# Nanobody mutations against a Bacteroidia DUF721 domain-containing protein

Target, a DUF721 domain-containing protein from Bacteroidia: MAGTNERKLGDLIKEFIRNHRLEDKITETRIMSSWEKVMGSSIALYTDHISIRKRTLIVKLRSSVLRNELHYAKKKIIRMINEELGTEAIDEVDFR

Starting nanobody, numbered sequentially along the chain: QVQLVESGGGLVQAGGSLRLSCAVSGRTDSVNIMGWFRQAPGKEREFVAGIAWESGSTYVADSAKGRFTISRDNAKNSVYLQMDSLKPEDTALYYCAASTGLNVLLIARPGEYDYWGQGTQVTVSS

Folding the sequences together gives this model.
């Protein structure tokens, strides 16, 4: 009894760790994919770096014109990204 | 989807003015960039002016700078092209166009635009 339960729990813990790491990677991949899908390939080409830190989508753009224009669309971009992801993954966007 | 209806074209003497209107209907929340293009017989369609919806920033082709002004009315979902100091060279079919994309660097490219109106004729006599 104890050995069987402990083995199942250990297997579940390992499965949780694997899935949790995969979940994190899938989320980051989905955010990068969602960025291109929402914003289009042309803006993706001007994107040097994209990441999430503390629920903020951090986007490094190589065009100051795009940074200025997208600044005005932040709320719309947040909504579109979260809708594409199917969850409230971010609540802020920081264009650098 | 998105429907665009141009109006305000007509015949005007050189030096005169016209105001073109573009009424936008349908999925208007998906439109991020609006543009005016024109095409004269035997010529390719050329960019005249455009506006980024969220920022209100405007872009005007060199041939129209100082003479044409693009503007919007959010309440009426409409875009306008005020054309002053008209020249015979401005004679063309004028099209309103809408893009769902957010890349303003492509605002002068016809391929950026997903929806097009049927056009309104502007004729400038000498």
């Amino acid at each position: 009894m104890a050995g069987t339960n402990e083995r199942k729990l250990g297997d579940l813990i390992k499965e949780f760790i694997r899935n949790h790491r995969l979940e994190d990677k899938i989320t980051e991949t989905r955010i990068m994919s969602s960025w291109e899908k929402v914003m289009g390939s042309s803006i993706a080409l001007y994107t040097d770096h994209i990441s999430i830190r503390k629920r903020t989508l951090i986007v490094k753009l190589r065009s100051s014109v795009l940074r200025n224009e997208l600044h005005y669309a932040k709320k719309k971009i947040i909504r579109m990204i979260n809708e594409e992801l199917g969850t409230e993954a971010i609540d802020e966007v920081d264009f650098r | 989807q998105v429907q665009l209806v141009e109006s305000g074209g007509g015949l005007v003497q050189a030096g005169g003015s016209l105001r073109l209107s573009c009424a936008v209907s349908g999925r208007t929340d998906s439109v991020n960039i609006m543009g005016w293009f024109r095409q004269a017989p035997g010529k390719e369609r050329e960019f005249v002016a455009g506006i980024a919806w969220e920022s209100g920033s405007t872009y005007v082709a060199d041939s129209a700078k100082g003479r044409f002004t693009i503007s919007r009315d959010n309440a009426k979902n409409s875009v306008y092209l005020q054309m002053d100091s008209l020249k015979p060279e401005d004679t063309a079919l004028y099209y309103c166009a809408a893009s769902t994309g957010l890349n303003v660097l492509l605002i002068a490219r016809p391929g950026e635009y997903d929806y097009w109106g049927q056009g309104t004729q502007v004729t400038v006599s000498s």

All structures and binding effects described here are computed predictions, not laboratory measurements.

## Trial 1

With E54->F/V104->R in the nanobody, predicted affinity falls sharply. In the starting design, E54 in CDR2 rests against target Y72 and A73, and V104 in CDR3 lies against target E69. Arginine could in principle pair with that glutamate, but the variant cannot be placed reliably, so neither larger side chain can be assessed. The start remains the working design.

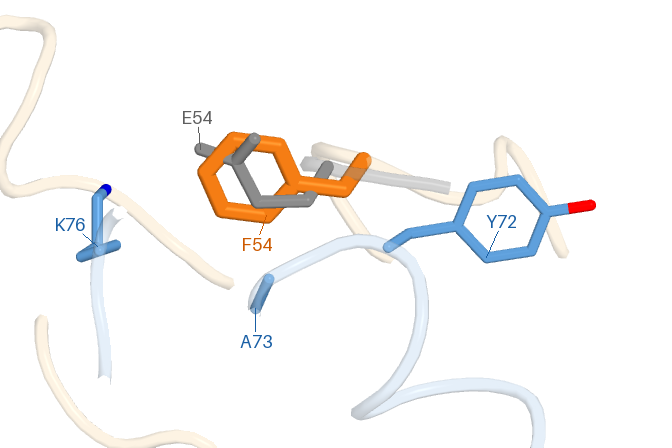
Binder mutation E54->F near target Y72, A73 and K76, with the old side chain gray, the new one orange and target residues blue. Only one of the repeated predictions is pictured each time, with dashes for its possible hydrogen bonds; the text goes by what most predictions agree on, which may be fewer bonds.

## Trial 2

S55->G/V104->I is inferior to the working design by the score. S55 in CDR2 hydrogen-bonds to target E69 and contacts target Y72, whereas glycine has no hydroxyl and only grazes Y72. I104 meets target E69 as valine does, gaining no partner for its extra carbon. The pair does not reveal which mutation is responsible.

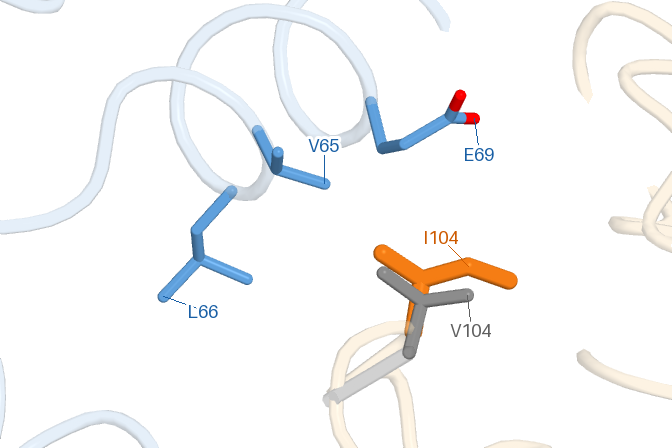
Binder mutation V104->I beside target V65, L66 and E69.

## Trial 3

S57->T/N103->G lowers predicted affinity substantially. S57 in CDR2 donates a hydrogen bond to target E69, while N103 in CDR3 hydrogen-bonds to target S42 and also lies against I43 and L66. No dependable complex emerges for the variant. Threonine retains a hydroxyl but glycine removes the whole side chain, making position 103 the likelier cause.

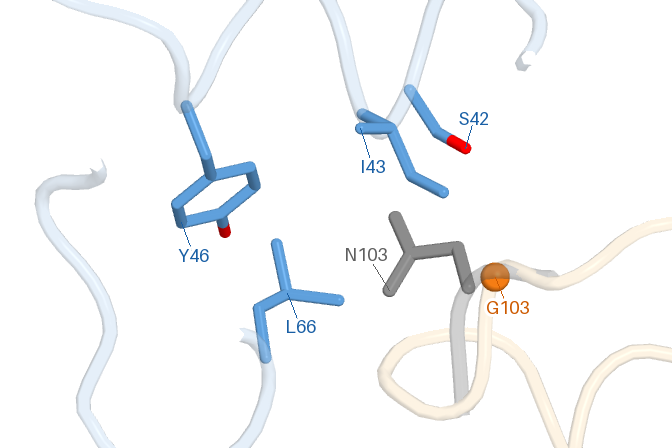
Binder mutation N103->G near target S42, I43, Y46 and L66.

## Trial 4

Predicted affinity falls with S57->V/L105->I. V57 still touches target E69 but cannot hydrogen-bond to it through its side chain. L105 in CDR3 sits against a hydrophobic patch of target Y46, V65 and L66, of which I105 retains only Y46. Isoleucine branches closer to the backbone, so shape may matter here as well as hydrophobicity. Either loss could contribute.

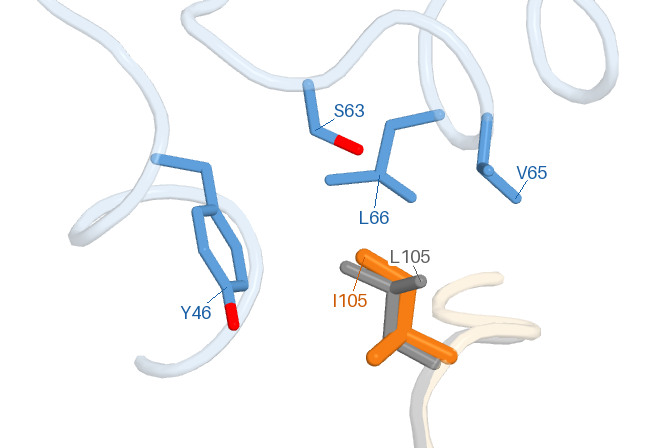
Binder mutation L105->I at target Y46, S63, V65 and L66.

## Trial 5

D29->P/L105->F is far inferior by the score. The backbone of D29 in CDR1 hydrogen-bonds to target K76, and L105 occupies the patch around target Y46. Proline restricts the backbone and phenylalanine demands more room, so either might disturb the fit. The variant's placement is too uncertain to show new contacts.

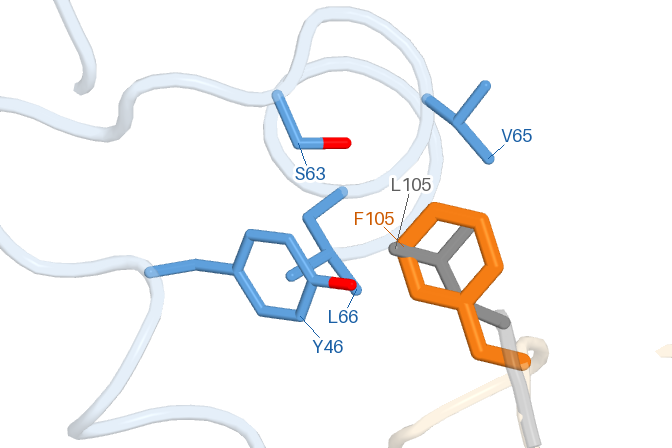
Binder mutation L105->F near target Y46, S63, V65 and L66.

## Trial 6

V31->F/E54->W reduces predicted affinity. V31 in CDR1 brushes target K76, while F31 finds no lasting partner. W54 keeps glutamate's contacts with target Y72 and A73, and adds both packing against target E69 and a hydrogen bond to its backbone. These contacts do not explain the decline, and they show that a richer local interface need not improve the whole design.

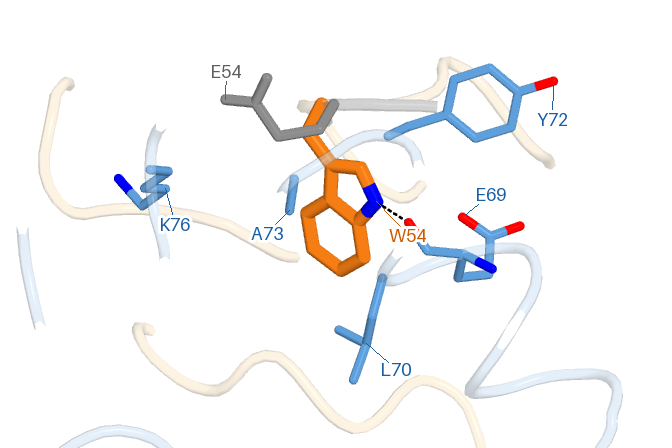
Binder mutation E54->W among target E69, L70, Y72, A73 and K76.

## Trial 7

Predicted affinity drops steeply with S55->H/Y59->F. Both original CDR2 residues hydrogen-bond to target E69, and S55 also contacts target Y72. The mutations remove their hydroxyls from around the carboxylate and put a ring in place of a small side chain at 55. That combination may be disruptive, but no trustworthy binding arrangement is obtained to confirm it.

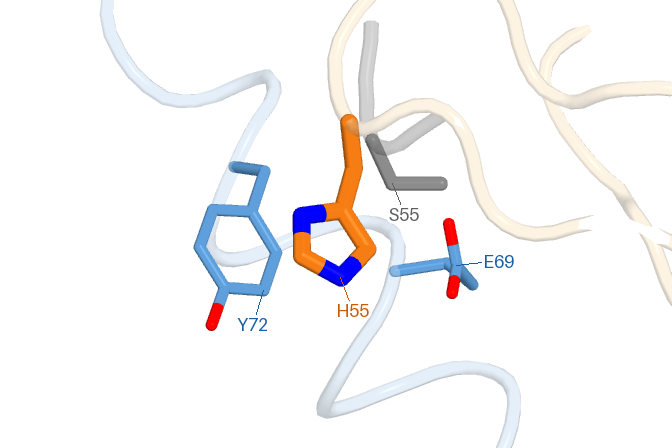
Binder mutation S55->H near target E69 and Y72.

## Trial 8

By the score, D29->T/N32->E is inferior to the working design. In CDR1, E32 exchanges asparagine's hydrogen bond to target K76 for a salt bridge and packing against that lysine. However, T29 loses the backbone hydrogen bond to K76 and only skims it, and binder E54 loses contact with target A73. The new charge pair apparently does not offset these losses.

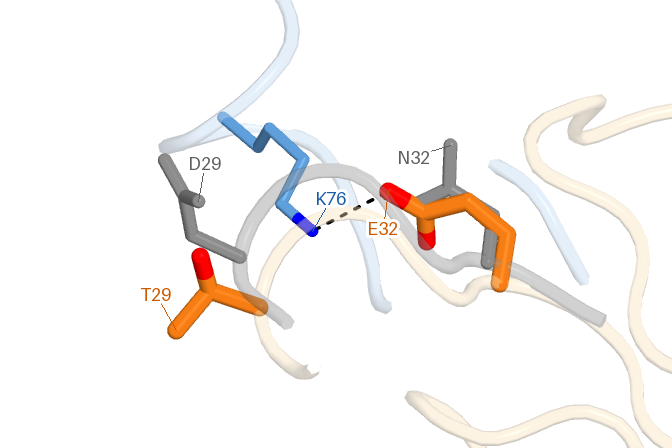
Binder mutations D29->T/N32->E around target K76.

## Trial 9

L102->Y/N103->I brings a fall in predicted affinity. L102 in CDR3 contacts target M39 and L70, and the larger tyrosine extends this to I43 and A73. I103, by contrast, gives up asparagine's hydrogen bond to target S42 and its packing with I43 and L66, leaving a glancing touch on S42. The loss at 103 plausibly outweighs any benefit of the ring.

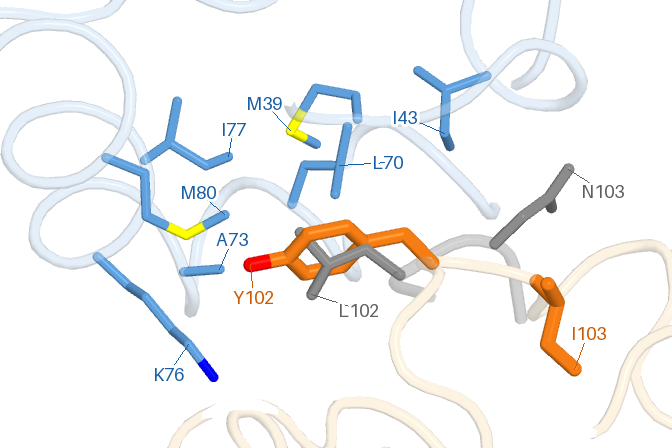
Binder mutations L102->Y/N103->I with target M39, I43, L70, A73 and nearby residues.

## Trial 10

W53->I/N103->L scores as markedly inferior, and its binding position is unresolved. W53 in CDR2 has no persistent contact with the target, although it could support the binder's loops. Leucine at 103 resembles asparagine in size but lacks the amide that bonds to target S42. A need for that polar group would fit the glycine and isoleucine results too.

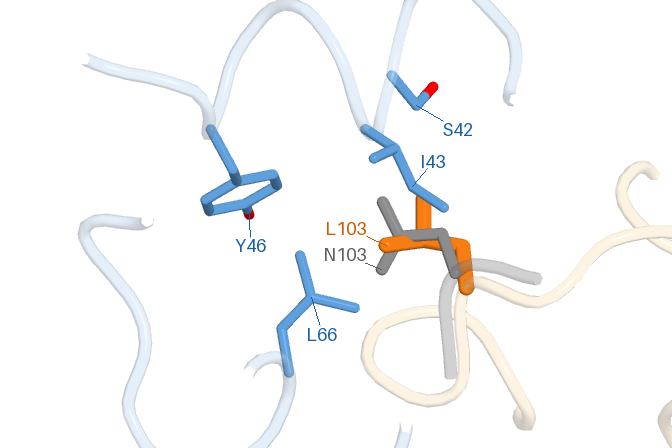
Binder mutation N103->L near target S42, I43, Y46 and L66.

## Trial 11

With S55->G/L102->F, predicted affinity rises. F102 keeps leucine's contacts with target M39 and L70 and reaches A73 and M80, a nonpolar surface well suited to an aromatic ring. G55 again forfeits the hydrogen bond to target E69 and makes only faint contact with Y72. Phenylalanine is the likelier source of the gain, though it is not tested alone. Both mutations enter the working design.

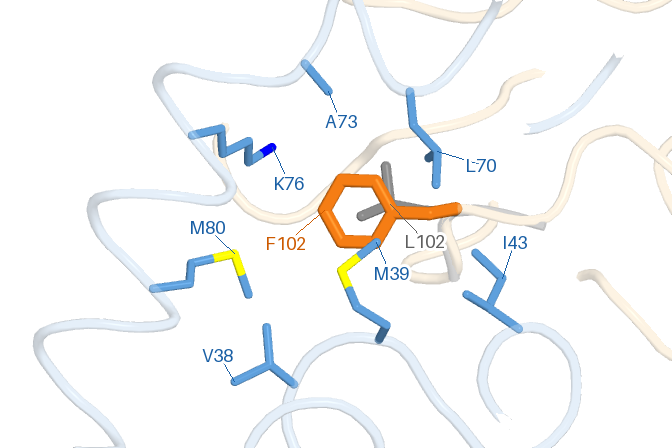
Binder mutation L102->F among target M39, L70, A73, M80 and nearby residues.

## Trial 12

Relative to the new working design, N103->L/V104->I causes a large fall in predicted affinity. Before the change, N103 hydrogen-bonds to target S42 and lies against I43 and L66, and V104 contacts target E69. Afterwards, the complex cannot be modelled with confidence. Both substitutions have appeared in inferior variants, and losing the amide is again a plausible cause.

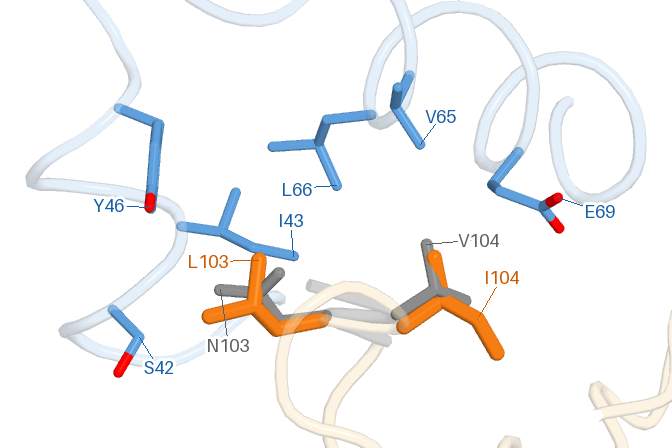
Binder mutations N103->L/V104->I near target S42, I43, L66 and E69.

## Trial 13

S30->G/Y59->L is inferior by the score. S30 in CDR1 lightly touches target K76 and Y59 hydrogen-bonds to target E69, but neither replacement engages the target consistently. The backbone of binder G55 gains a hydrogen bond to E69, which seems insufficient compensation. The cost could lie in tyrosine's lost reach or in a more flexible CDR1.

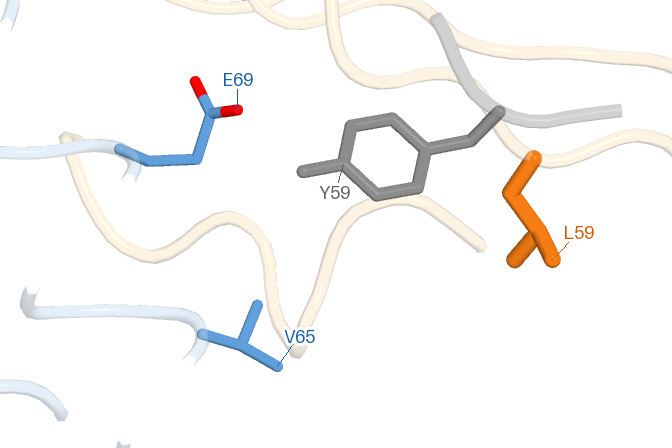
Binder mutation Y59->L near target V65 and E69.

## Trial 14

Predicted affinity is much lower with N103->L/L106->T. L106 in CDR3 has only marginal contact with target S42, the hydrogen-bond partner of binder N103. The variant yields no credible docked structure. Leucine at 103 has now accompanied this result with each of its partner mutations, which strengthens the inference that asparagine helps position the loop.

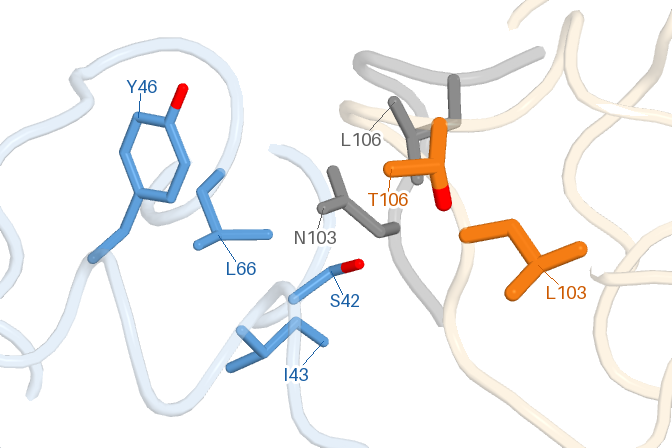
Binder mutations N103->L/L106->T near target S42, I43, Y46 and L66.

## Trial 15

E54->Y/G55->P is strongly inferior to the working design by the score. E54 lies against target Y72, A73 and K76, whereas Y54 holds none of these contacts. P55 meets target Y72 more fully than glycine does, but binder F102 loses target A73. Proline may reshape CDR2, and no variant with an aromatic residue at 54 has improved the prediction.

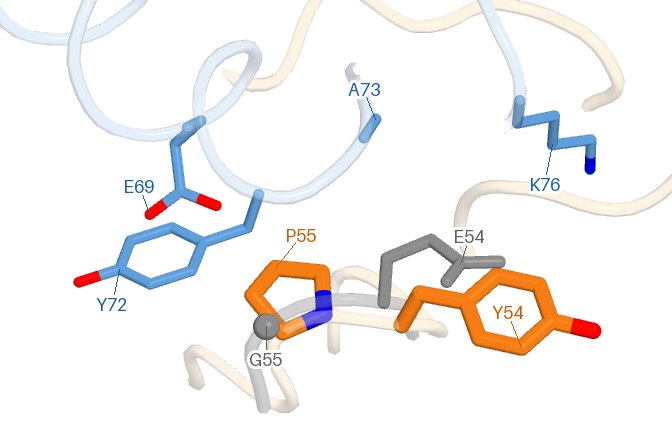
Binder mutations E54->Y/G55->P with target E69, Y72, A73 and K76.

## Trial 16

L105->F/L106->V sends predicted affinity down sharply. F105 retains target Y46, V65 and L66 and adds S63. Meanwhile, V106 loses leucine's slight touch on target S42, and binder N103 separates from target L66. The ring may shift the neighboring loop, but these modest contact changes do not account for so large a decline.

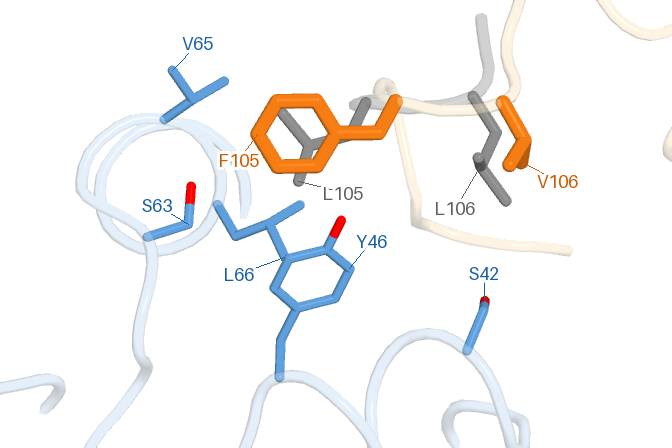
Binder mutations L105->F/L106->V near target S42, Y46, S63, V65 and L66.

## Trial 17

G55->D/L105->F ranks as far inferior by the score, with no reliable placement on the target. G55 just reaches target Y72, and aspartate there would bring a negative charge near target E69. Phenylalanine again replaces the leucine seated against target Y46, V65 and L66. Repulsion and poor shape fit are both possible explanations.

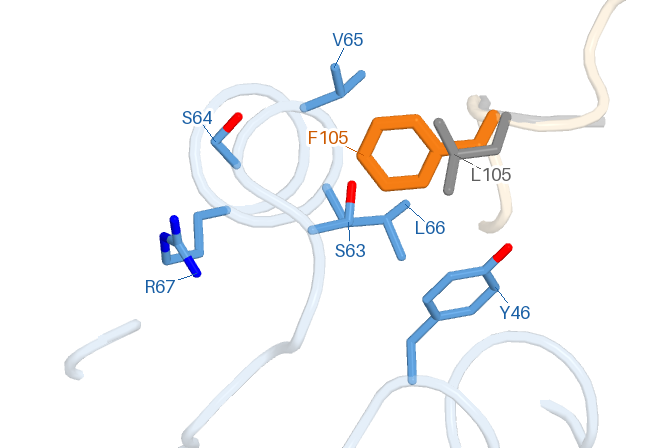
Binder mutation L105->F, overlaid on the working design's pose, near target Y46, S63, V65 and L66.

## Trial 18

S57->T/A108->K raises predicted affinity. T57 preserves serine's hydrogen bond to target E69 and adds packing against it, combining features that serine and valine offer separately. Position 108 in CDR3 stays out of regular contact as either alanine or lysine. The gain comes even though binder Y59 loses its bond to E69 and binder N103 loses target L66. Threonine offers the more direct explanation, but lysine could act indirectly. Both mutations are retained.

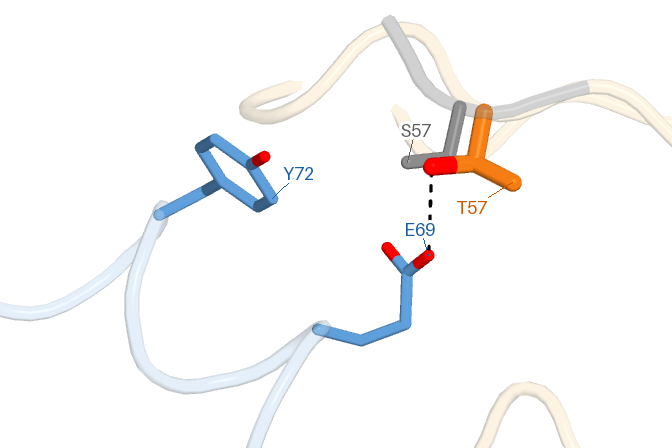
Binder mutation S57->T beside target E69 and Y72.

## Final design

The best design carries S55->G/S57->T/L102->F/A108->K. It is far superior to the start by the score, and its modelled interface has moderate confidence.

Final sequence: QVQLVESGGGLVQAGGSLRLSCAVSGRTDSVNIMGWFRQAPGKEREFVAGIAWEGGTTYVADSAKGRFTISRDNAKNSVYLQMDSLKPEDTALYYCAASTGFNVLLIKRPGEYDYWGQGTQVTVSS

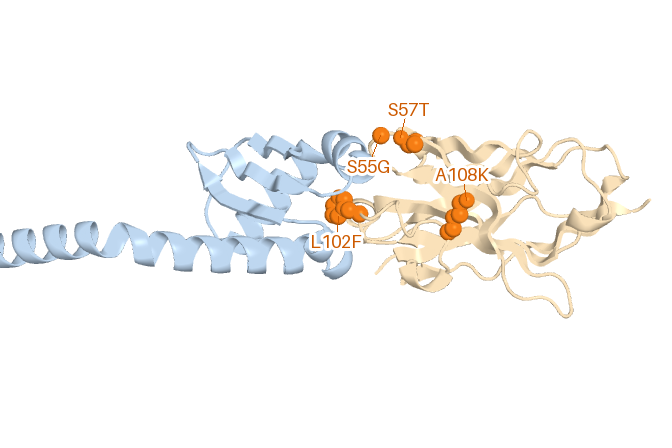
The final complex, with the target pale blue, the binder pale orange and side chains that differ from the start as orange spheres.

## What the predictions favor

On this largely helical surface, the predictions favor a CDR3 that matches each patch closely. Phenylalanine at binder position 102 covers target M39, L70, A73, I77 and M80. Asparagine at 103 bonds to target S42, valine at 104 lies against target E69, and leucine at 105 fits target Y46, V65 and L66.

In CDR2, a small hydroxyl-bearing residue at 57, threonine in the best design, serves target E69, while the bonds from 55 and 59 appear dispensable. Binder E54 rests against target Y72 and A73. CDR1 holds target K76 through the N32 hydrogen bond and the backbones of D29 and V31.

Since all mutations were paired, individual effects remain inferences. The predictions argue against losing the amide at 103, replacing leucine at 105 with isoleucine or phenylalanine, enlarging 104, and placing aromatic residues at 54 or histidine, proline or aspartate at 55.